# Reading the interface between a nanobody and an Hpt domain

The target, an Hpt domain-containing protein from Hoeflea, possibly one domain of it: MASQPKSVDKLDQLPDEAQNRIAQLRLLFVARCKENLIQIRQVLDDRAAANGPMTQDPSLIKLAHSLAGASAIFGYKDLGRTAFKLESTLREVNYPEADFTQAVEDLIEQLTALD

The starting binder, a nanobody of 126 residues: EVQLQASGGGLVQAGGSLRLSCAASGRTPLISVVAWFRQAPGKEREFVTAIGLNSGKTSYTDSVKGRFTISRDNAKNTVYLEMNSLKPEDTAVYYCATKRVGSSGRVSDPLGYDYWGQGTQVTVSS

Co-folded model of the target and the binder:
Amino acid sequence: MASQPKSVDKLDQLPDEAQNRIAQLRLLFVARCKENLIQIRQVLDDRAAANGPMTQDPSLIKLAHSLAGASAIFGYKDLGRTAFKLESTLREVNYPEADFTQAVEDLIEQLTALD
Amino acid sequence: EVQLQASGGGLVQAGGSLRLSCAASGRTPLISVVAWFRQAPGKEREFVTAIGLNSGKTSYTDSVKGRFTISRDNAKNTVYLEMNSLKPEDTAVYYCATKRVGSSGRVSDPLGYDYWGQGTQVTVSS
Repeated sequence: MASQPKSVDKLDQLPDEAQNRIAQLRLLFVARCKENLIQIRQVLDDRAAANGPMTQDPSLIKLAHSLAGASAIFGYKDLGRTAFKLESTLREVNYPEADFTQAVEDLIEQLTALD
Repeated sequence: EVQLQASGGGLVQAGGSLRLSCAASGRTPLISVVAWFRQAPGKEREFVTAIGLNSGKTSYTDSVKGRFTISRDNAKNTVYLEMNSLKPEDTAVYYCATKRVGSSGRVSDPLGYDYWGQGTQVTVSS
């Protein structure tokens, strides 16, 4: 497992209805992450075929930013940190290709393993 | 980390058809584009066609448009090249290749590909 929730230590102190609603929201978050993975892979296909400017970077920045924010809300700290690293790398002037490659591969692996 | 296995080559009469397969194994979630290249004796390796594994977008060199079709079966981690209306000038060793998800560059440039399969011989007789 590349990522697991770690931040809702007091969930079992809530009423059953609230616990059930939080569990539902977590499942929706995971489903959205899987949709984001599909989108990221499609953008990366376009990037891998591109000749010239990195016109796909704004799309990747938006996806990574949204993912980092949502991961933090649901306590997926490793996933959030990885998404933030990708966003931060893409915002650097003349970022190293090796840093980008490592960050995007780490993110894909964590999203693929997400349960 | 990614291994590619190309197969399906053979001898065929001009006007005939063949289907090549490129099966991927290993860390397949981390590859993006699969391409076919070919190399005839005494010639440079040249781009034939490519497909984005996640987008489904295809590109073809001009000499094969309308005759060759690239497709994918992601459940099997396999890319196919259907070759129809084959000509003697299609005779070559065909190679499949793929790129890491972080790669960029021209799809037709063989130097941009990280993993290569072994070749499969296609021979088209007159």

The site is mostly helical. It runs from the target's Arg41 into a loop spanning Ala50 to Met54, and includes a second helical stretch from Glu97 to Thr112. At the start, the binder's CDR1 reaches the target's Glu105, Ile108 and Glu109, CDR2 gathers around Asp45, and CDR3 extends from Glu105 across to the loop.

All structures are models, and every verdict on binding is a prediction drawn from them, with nothing measured. Residues are numbered sequentially along each chain, without an antibody numbering scheme. Each variant makes one edit to the baseline, the best design so far.

## 1. What does glutamate in place of Asn54 do?

Predicted binding is reduced. In CDR2, the asparagine hydrogen-bonds to the target's Asp45 through both side chain and backbone. Glutamate keeps the backbone bond and forms a salt bridge with the target's Arg41, but gives up the side-chain bond. Here that trade seems unfavorable, perhaps because it brings one acid near another.

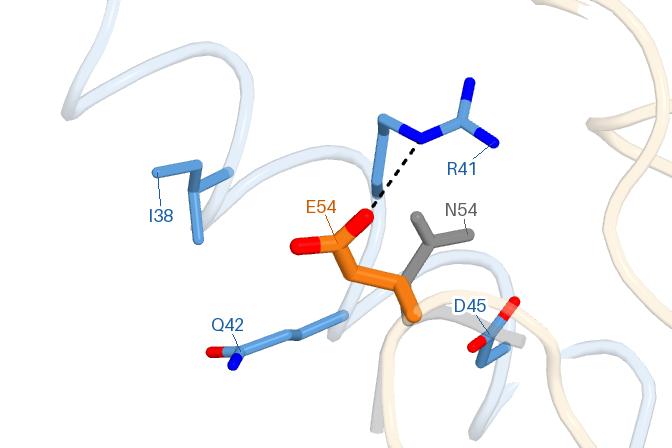
Glutamate (orange) in place of Asn54 (gray), with the target's Ile38, Arg41, Gln42 and Asp45 in blue. In every panel, a dashed line is a polar contact in that particular model; some don't hold up in repeat predictions, and the text doesn't count them.

## 2. How does histidine fare in place of Arg100?

It ranks better and becomes the baseline. This CDR3 arginine forms a salt bridge with the target's Glu105, whereas histidine hydrogen-bonds to that glutamate and rests against it. The binder's Arg27 now pairs with Glu105, and its Val101 reaches the target's Val104. A compact polar ring may simply fit this space more closely.

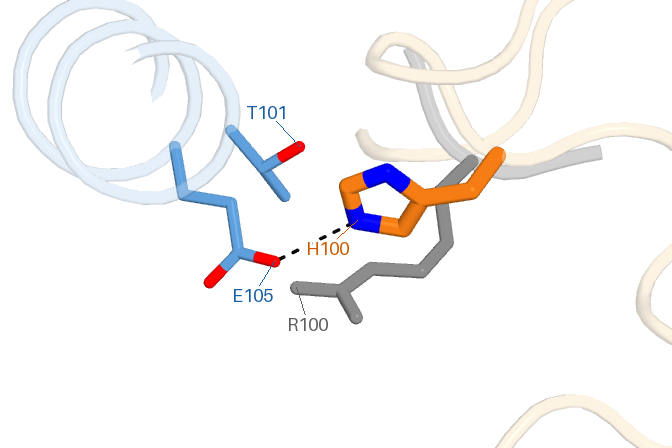
Histidine in place of Arg100, with the target's Thr101 and Glu105.

## 3. What about arginine in place of Pro29?

Predicted binding is improved, and the edit is carried forward. Proline, in CDR1, hardly meets the target. Arginine makes a backbone hydrogen bond to the target's Arg41, lies along Glu109 and Thr112, and forms a salt bridge with Glu109, while the binder's Arg27 lets go of Glu105. Proline restricts the backbone and has no amide hydrogen, so its removal could matter as much as the new side chain.

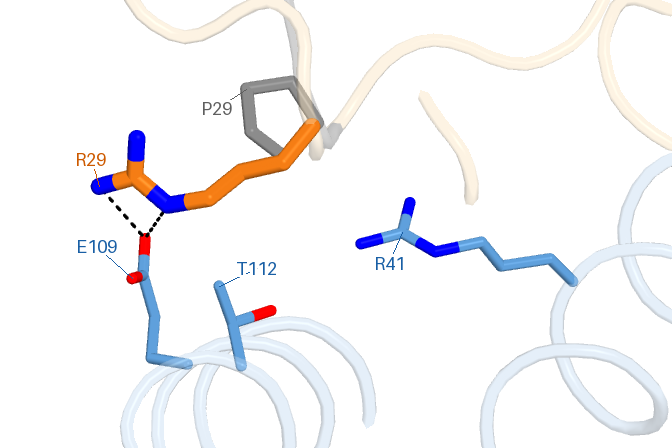
Arginine in place of Pro29, with the target's Arg41, Glu109 and Thr112.

## 4. What happens with threonine in place of Arg29?

Predicted binding is essentially unchanged, and the baseline keeps arginine. Threonine loses the contacts with the target's Glu109 and Thr112 but retains the backbone bond to Arg41, and the binder's Arg27 regains Glu105. This suggests that the backbone bond, or freedom from proline, counts for more than this particular salt bridge.

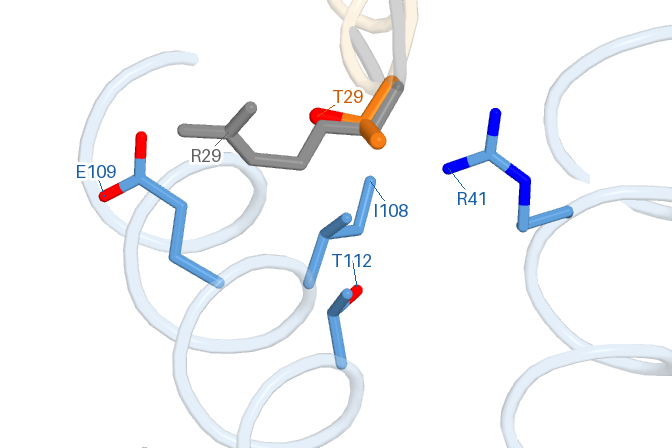
Threonine in place of Arg29, with the target's Arg41, Ile108, Glu109 and Thr112.

## 5. Where does arginine in place of Ser104 lead?

The variant ranks better and is the new baseline. Serine, in CDR3, only skims the target. Arginine stretches along the target's Arg47, Ala50 and Met54 and hydrogen-bonds to the backbone of Gly52 and Pro53. The binder's Gly105 also gains a backbone bond with the target's Ala48. Anchoring this loop apparently outweighs both the like charge of Arg47 and a lost bond from the binder's Ser55 to the target's Asp45.

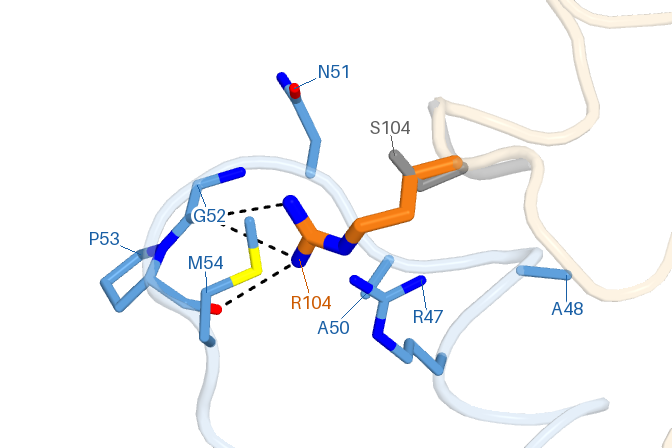
Arginine in place of Ser104, with the target's Arg47, Ala48 and Ala50 through Met54.

## 6. How does lysine do in place of Leu30?

Predicted binding falls. This CDR1 leucine sits against the target's Glu105 and Ile108. Lysine adds a salt bridge to Glu105 but leaves Ile108, and the binder's Arg27 and Arg29 both lose their bridges to Glu109. Even among acidic residues, this spot seems to prefer a hydrophobic side chain.

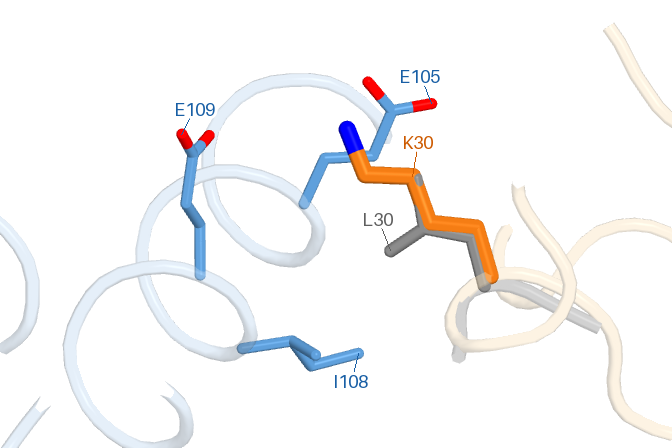
Lysine in place of Leu30, with the target's Glu105, Ile108 and Glu109.

## 7. What follows from valine in place of Gly105?

It ranks far worse. The CDR3 glycine forms backbone-to-backbone hydrogen bonds with the target's Ala48 and Ala50. Valine loses them and just grazes Ala50, and contacts shift as far away as CDR1. A branched side chain probably prevents the close approach or backbone shape that glycine allows.

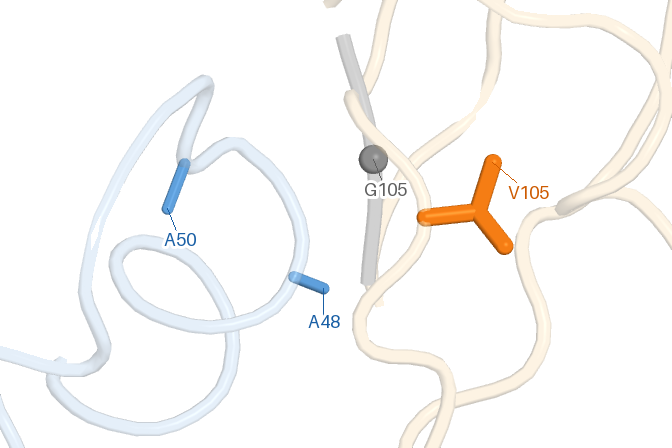
Valine in place of Gly105, with the target's Ala48 and Ala50.

## 8. What does tyrosine in place of Ser55 bring?

Predicted binding is sharply reduced. The CDR2 serine nestles against the target's Asp45. Tyrosine keeps the backbone bond to Asp45 but leans on Gln42 instead. Elsewhere, the binder's Ser32, Lys99 and Arg104 lose contacts with the target's Asp45, Ala48 and Pro53, respectively. The bulky ring may unsettle how the whole binder sits.

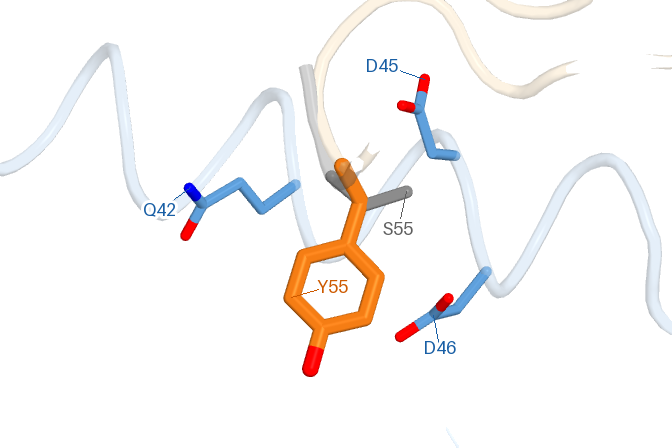
Tyrosine in place of Ser55, with the target's Gln42, Asp45 and Asp46.

## 9. And serine in place of Leu53?

The two rank about equally, so leucine stays. Either residue at this CDR2 position bonds to the target's Asp45 through its backbone, although the binder's Ser32 slips off Asp45 in the variant. The leucine side chain appears to contribute little.

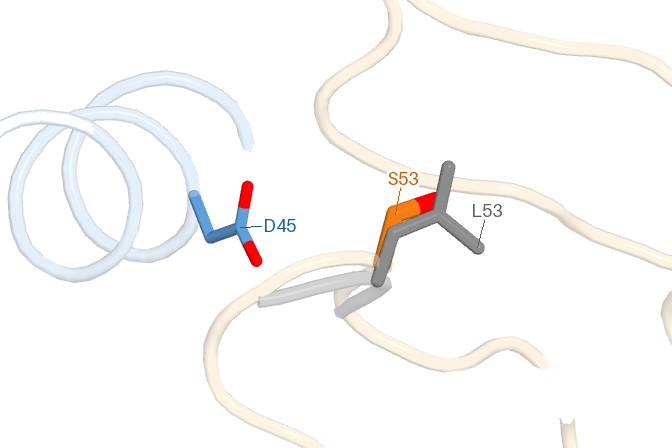
Serine in place of Leu53, with the target's Asp45.

## 10. What is the effect of arginine in place of Gly102?

This variant ranks worse. The CDR3 glycine has little contact with the target, while arginine meets Glu97, Phe100 and Thr101 and makes a backbone bond to Arg47. However, the binder's Arg104 loses its hold on the target's Ala50 and Gly52. Filling this gap seems to cost better contacts nearby.

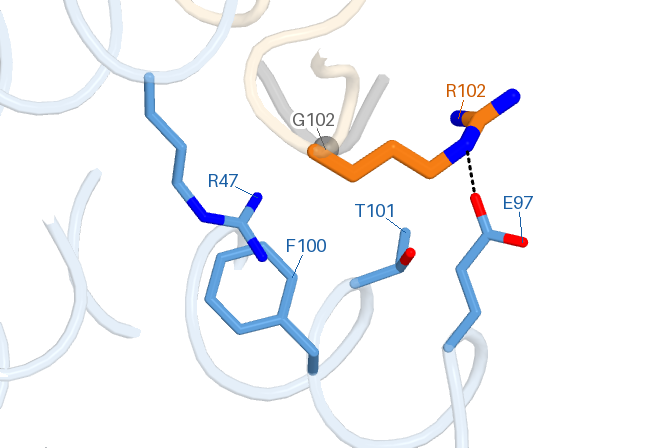
Arginine in place of Gly102, with the target's Arg47, Glu97, Phe100 and Thr101.

## 11. How does glutamate in place of Asn54 fare on the present baseline?

This time predicted binding is about unchanged, and asparagine remains. Glutamate again gives up the side-chain bond to the target's Asp45 and keeps the backbone bond. It now touches Ile38 and forms no salt bridge with Arg41. The contacts do not clearly explain the milder result, but glutamate helps in neither setting.

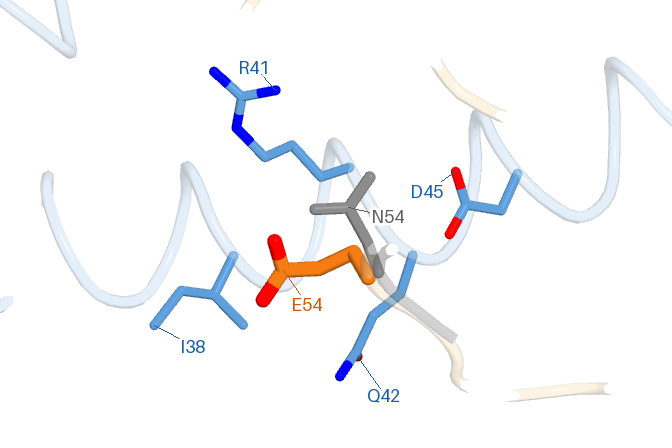
Glutamate in place of Asn54, with the target's Ile38, Arg41, Gln42 and Asp45.

## 12. What comes of asparagine in place of Gly102?

Predicted binding is reduced. Unlike glycine, asparagine presses against the target's Phe100 and Thr101 and hydrogen-bonds to the latter. Meanwhile the binder's Arg104 comes away from the target's Arg47, and its Lys57 loses close contact with Asp46. Two quite different side chains have now disturbed Arg104, suggesting that the loop needs glycine's small size or flexibility.

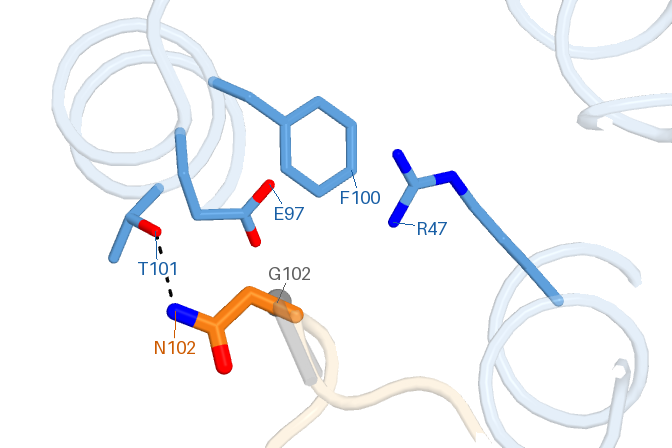
Asparagine in place of Gly102, with the target's Arg47, Glu97, Phe100 and Thr101.

## 13. How does tyrosine compare in place of His100?

It ranks worse. Histidine's hydrogen bond and close fit to the target's Glu105 disappear, and tyrosine only brushes Ala48 and Thr101. The binder's Val101 also loses the target's Ile108. An aromatic ring alone is apparently not enough, and histidine's size and nitrogen placement probably matter.

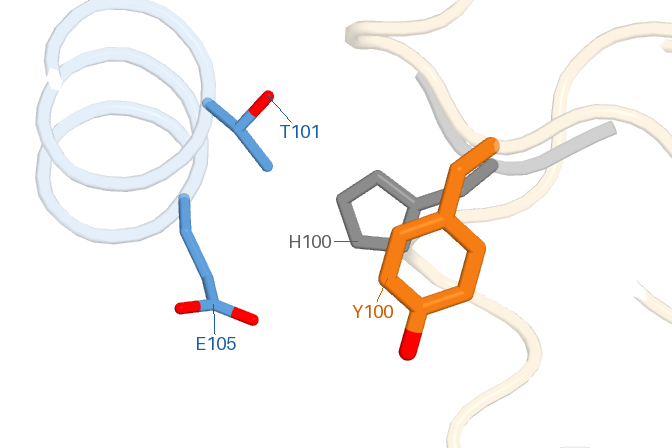
Tyrosine in place of His100, with the target's Thr101 and Glu105.

## 14. What if arginine returns in place of His100?

Predicted binding drops. The salt bridge to the target's Glu105 comes back, replacing histidine's closer fit. Although some hydrogen bonds appear elsewhere, the binder's Lys99 and Val101 pull away from the target's Ala48 and Leu44. Histidine thus outranks arginine in both backgrounds, plausibly because it lets its neighbors settle against the target.

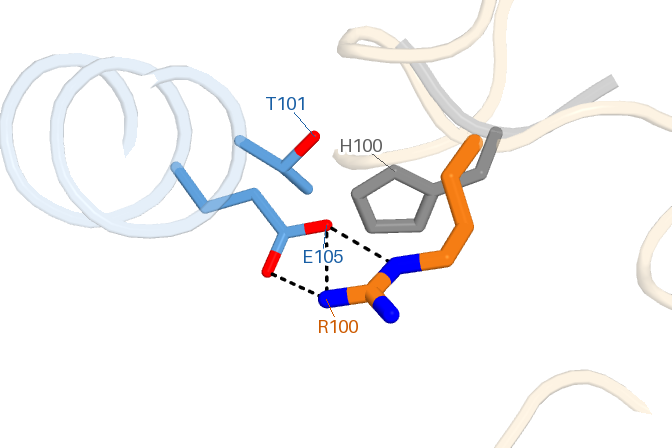
Arginine in place of His100, with the target's Thr101 and Glu105.

## 15. What does tryptophan in place of Ser103 do?

The variant ranks far worse. This CDR3 serine makes only glancing contact with the target's Arg47 and Ala48, and tryptophan does no more than graze Ala48. The contacts do not explain so large a drop, though strain within the loop is one possibility.

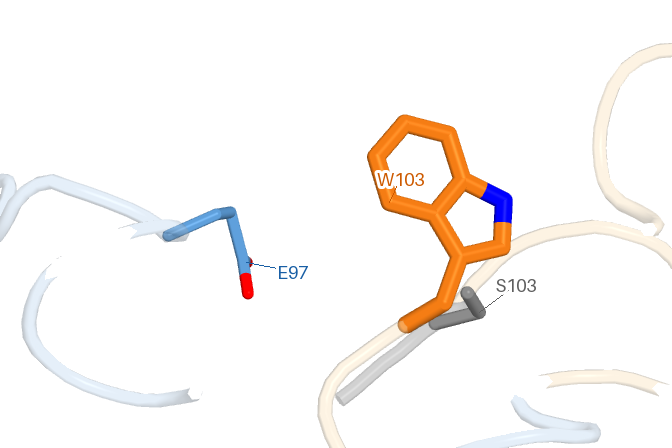
Tryptophan in place of Ser103, with the target's Glu97.

## 16. What about asparagine in place of Ser32?

Predicted binding is reduced. Both residues lie against the target's Asp45 from CDR1, and asparagine adds a hydrogen bond to the backbone of Leu44. The binder's Ser55 regains its side-chain bond to Asp45, while its Lys57 sits less closely against the target's Asp46. These changes offer no clear explanation, but the larger side chain may crowd the site.

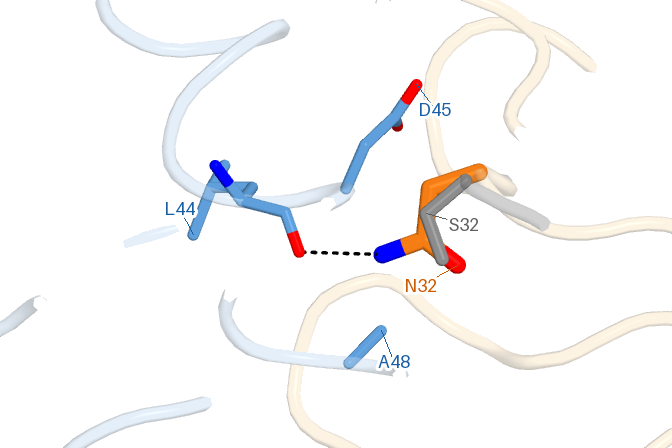
Asparagine in place of Ser32, with the target's Leu44, Asp45 and Ala48.

## 17. How does lysine fare in place of Arg106?

Predicted binding holds about level, and the baseline stands. This CDR3 arginine lightly touches the target's Ala49, Ala50 and Asn51, while lysine rests against Asn51. The position seems peripheral enough to accept either long, positive side chain.

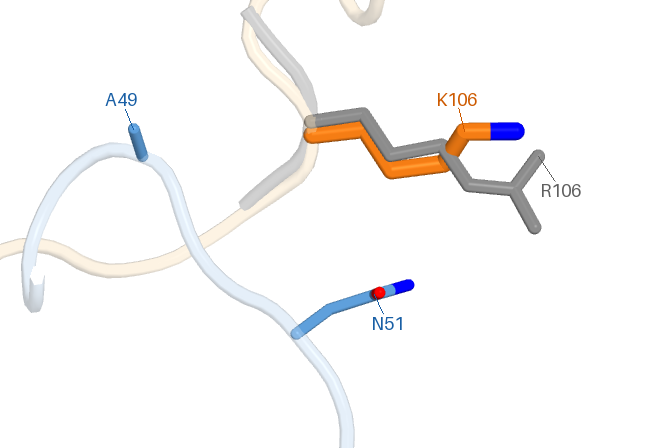
Lysine in place of Arg106, with the target's Ala49 and Asn51.

## What does this target want from a binder?

The best design overall: EVQLQASGGGLVQAGGSLRLSCAASGRTRLISVVAWFRQAPGKEREFVTAIGLNSGKTSYTDSVKGRFTISRDNAKNTVYLEMNSLKPEDTAVYYCATKHVGSRGRVSDPLGYDYWGQGTQVTVSS

It carries arginine in place of Pro29, histidine in place of Arg100 and arginine in place of Ser104. It ranks far better than the start, and its interface is predicted with confidence.

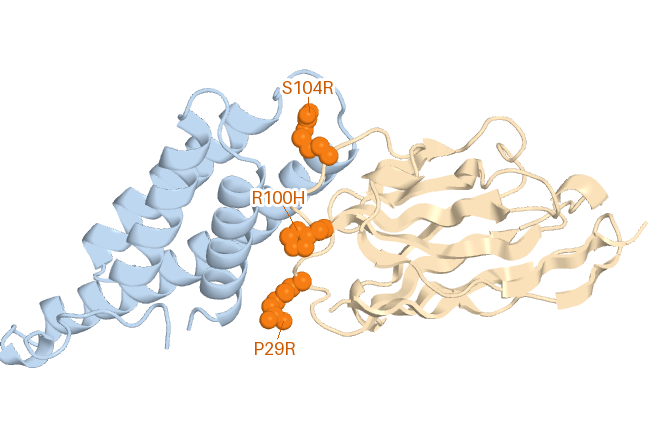
The whole final complex, with the target in pale blue, the binder in pale orange and the side chains that differ from the start as orange spheres.

Along the target's Glu105, Ile108 and Glu109, the predictions favor a compact histidine at binder position 100 and hydrophobic leucine at 30, supported by the binder's Val101 and Arg27. At position 29, arginine and threonine serve about equally, both making the backbone bond to the target's Arg41 that proline lacks.

Around the target's Asp45, they favor keeping the backbone bonds from binder positions 53 to 55, with asparagine at 54 and small serines at 32 and 55. The binder's Lys57 pairs with the neighboring Asp46. At the target's loop, they favor a long arginine at binder position 104 to reach the backbone, and glycine at 105 for a close approach. Positions 53 and 106 tolerate the alternatives tried.

The predictions argue against large aromatics at binder positions 55, 100 and 103, against replacing the glycines at 102 and 105, and against trading a close fit for a salt bridge. On this surface, a new contact has to be weighed against what its neighbors lose.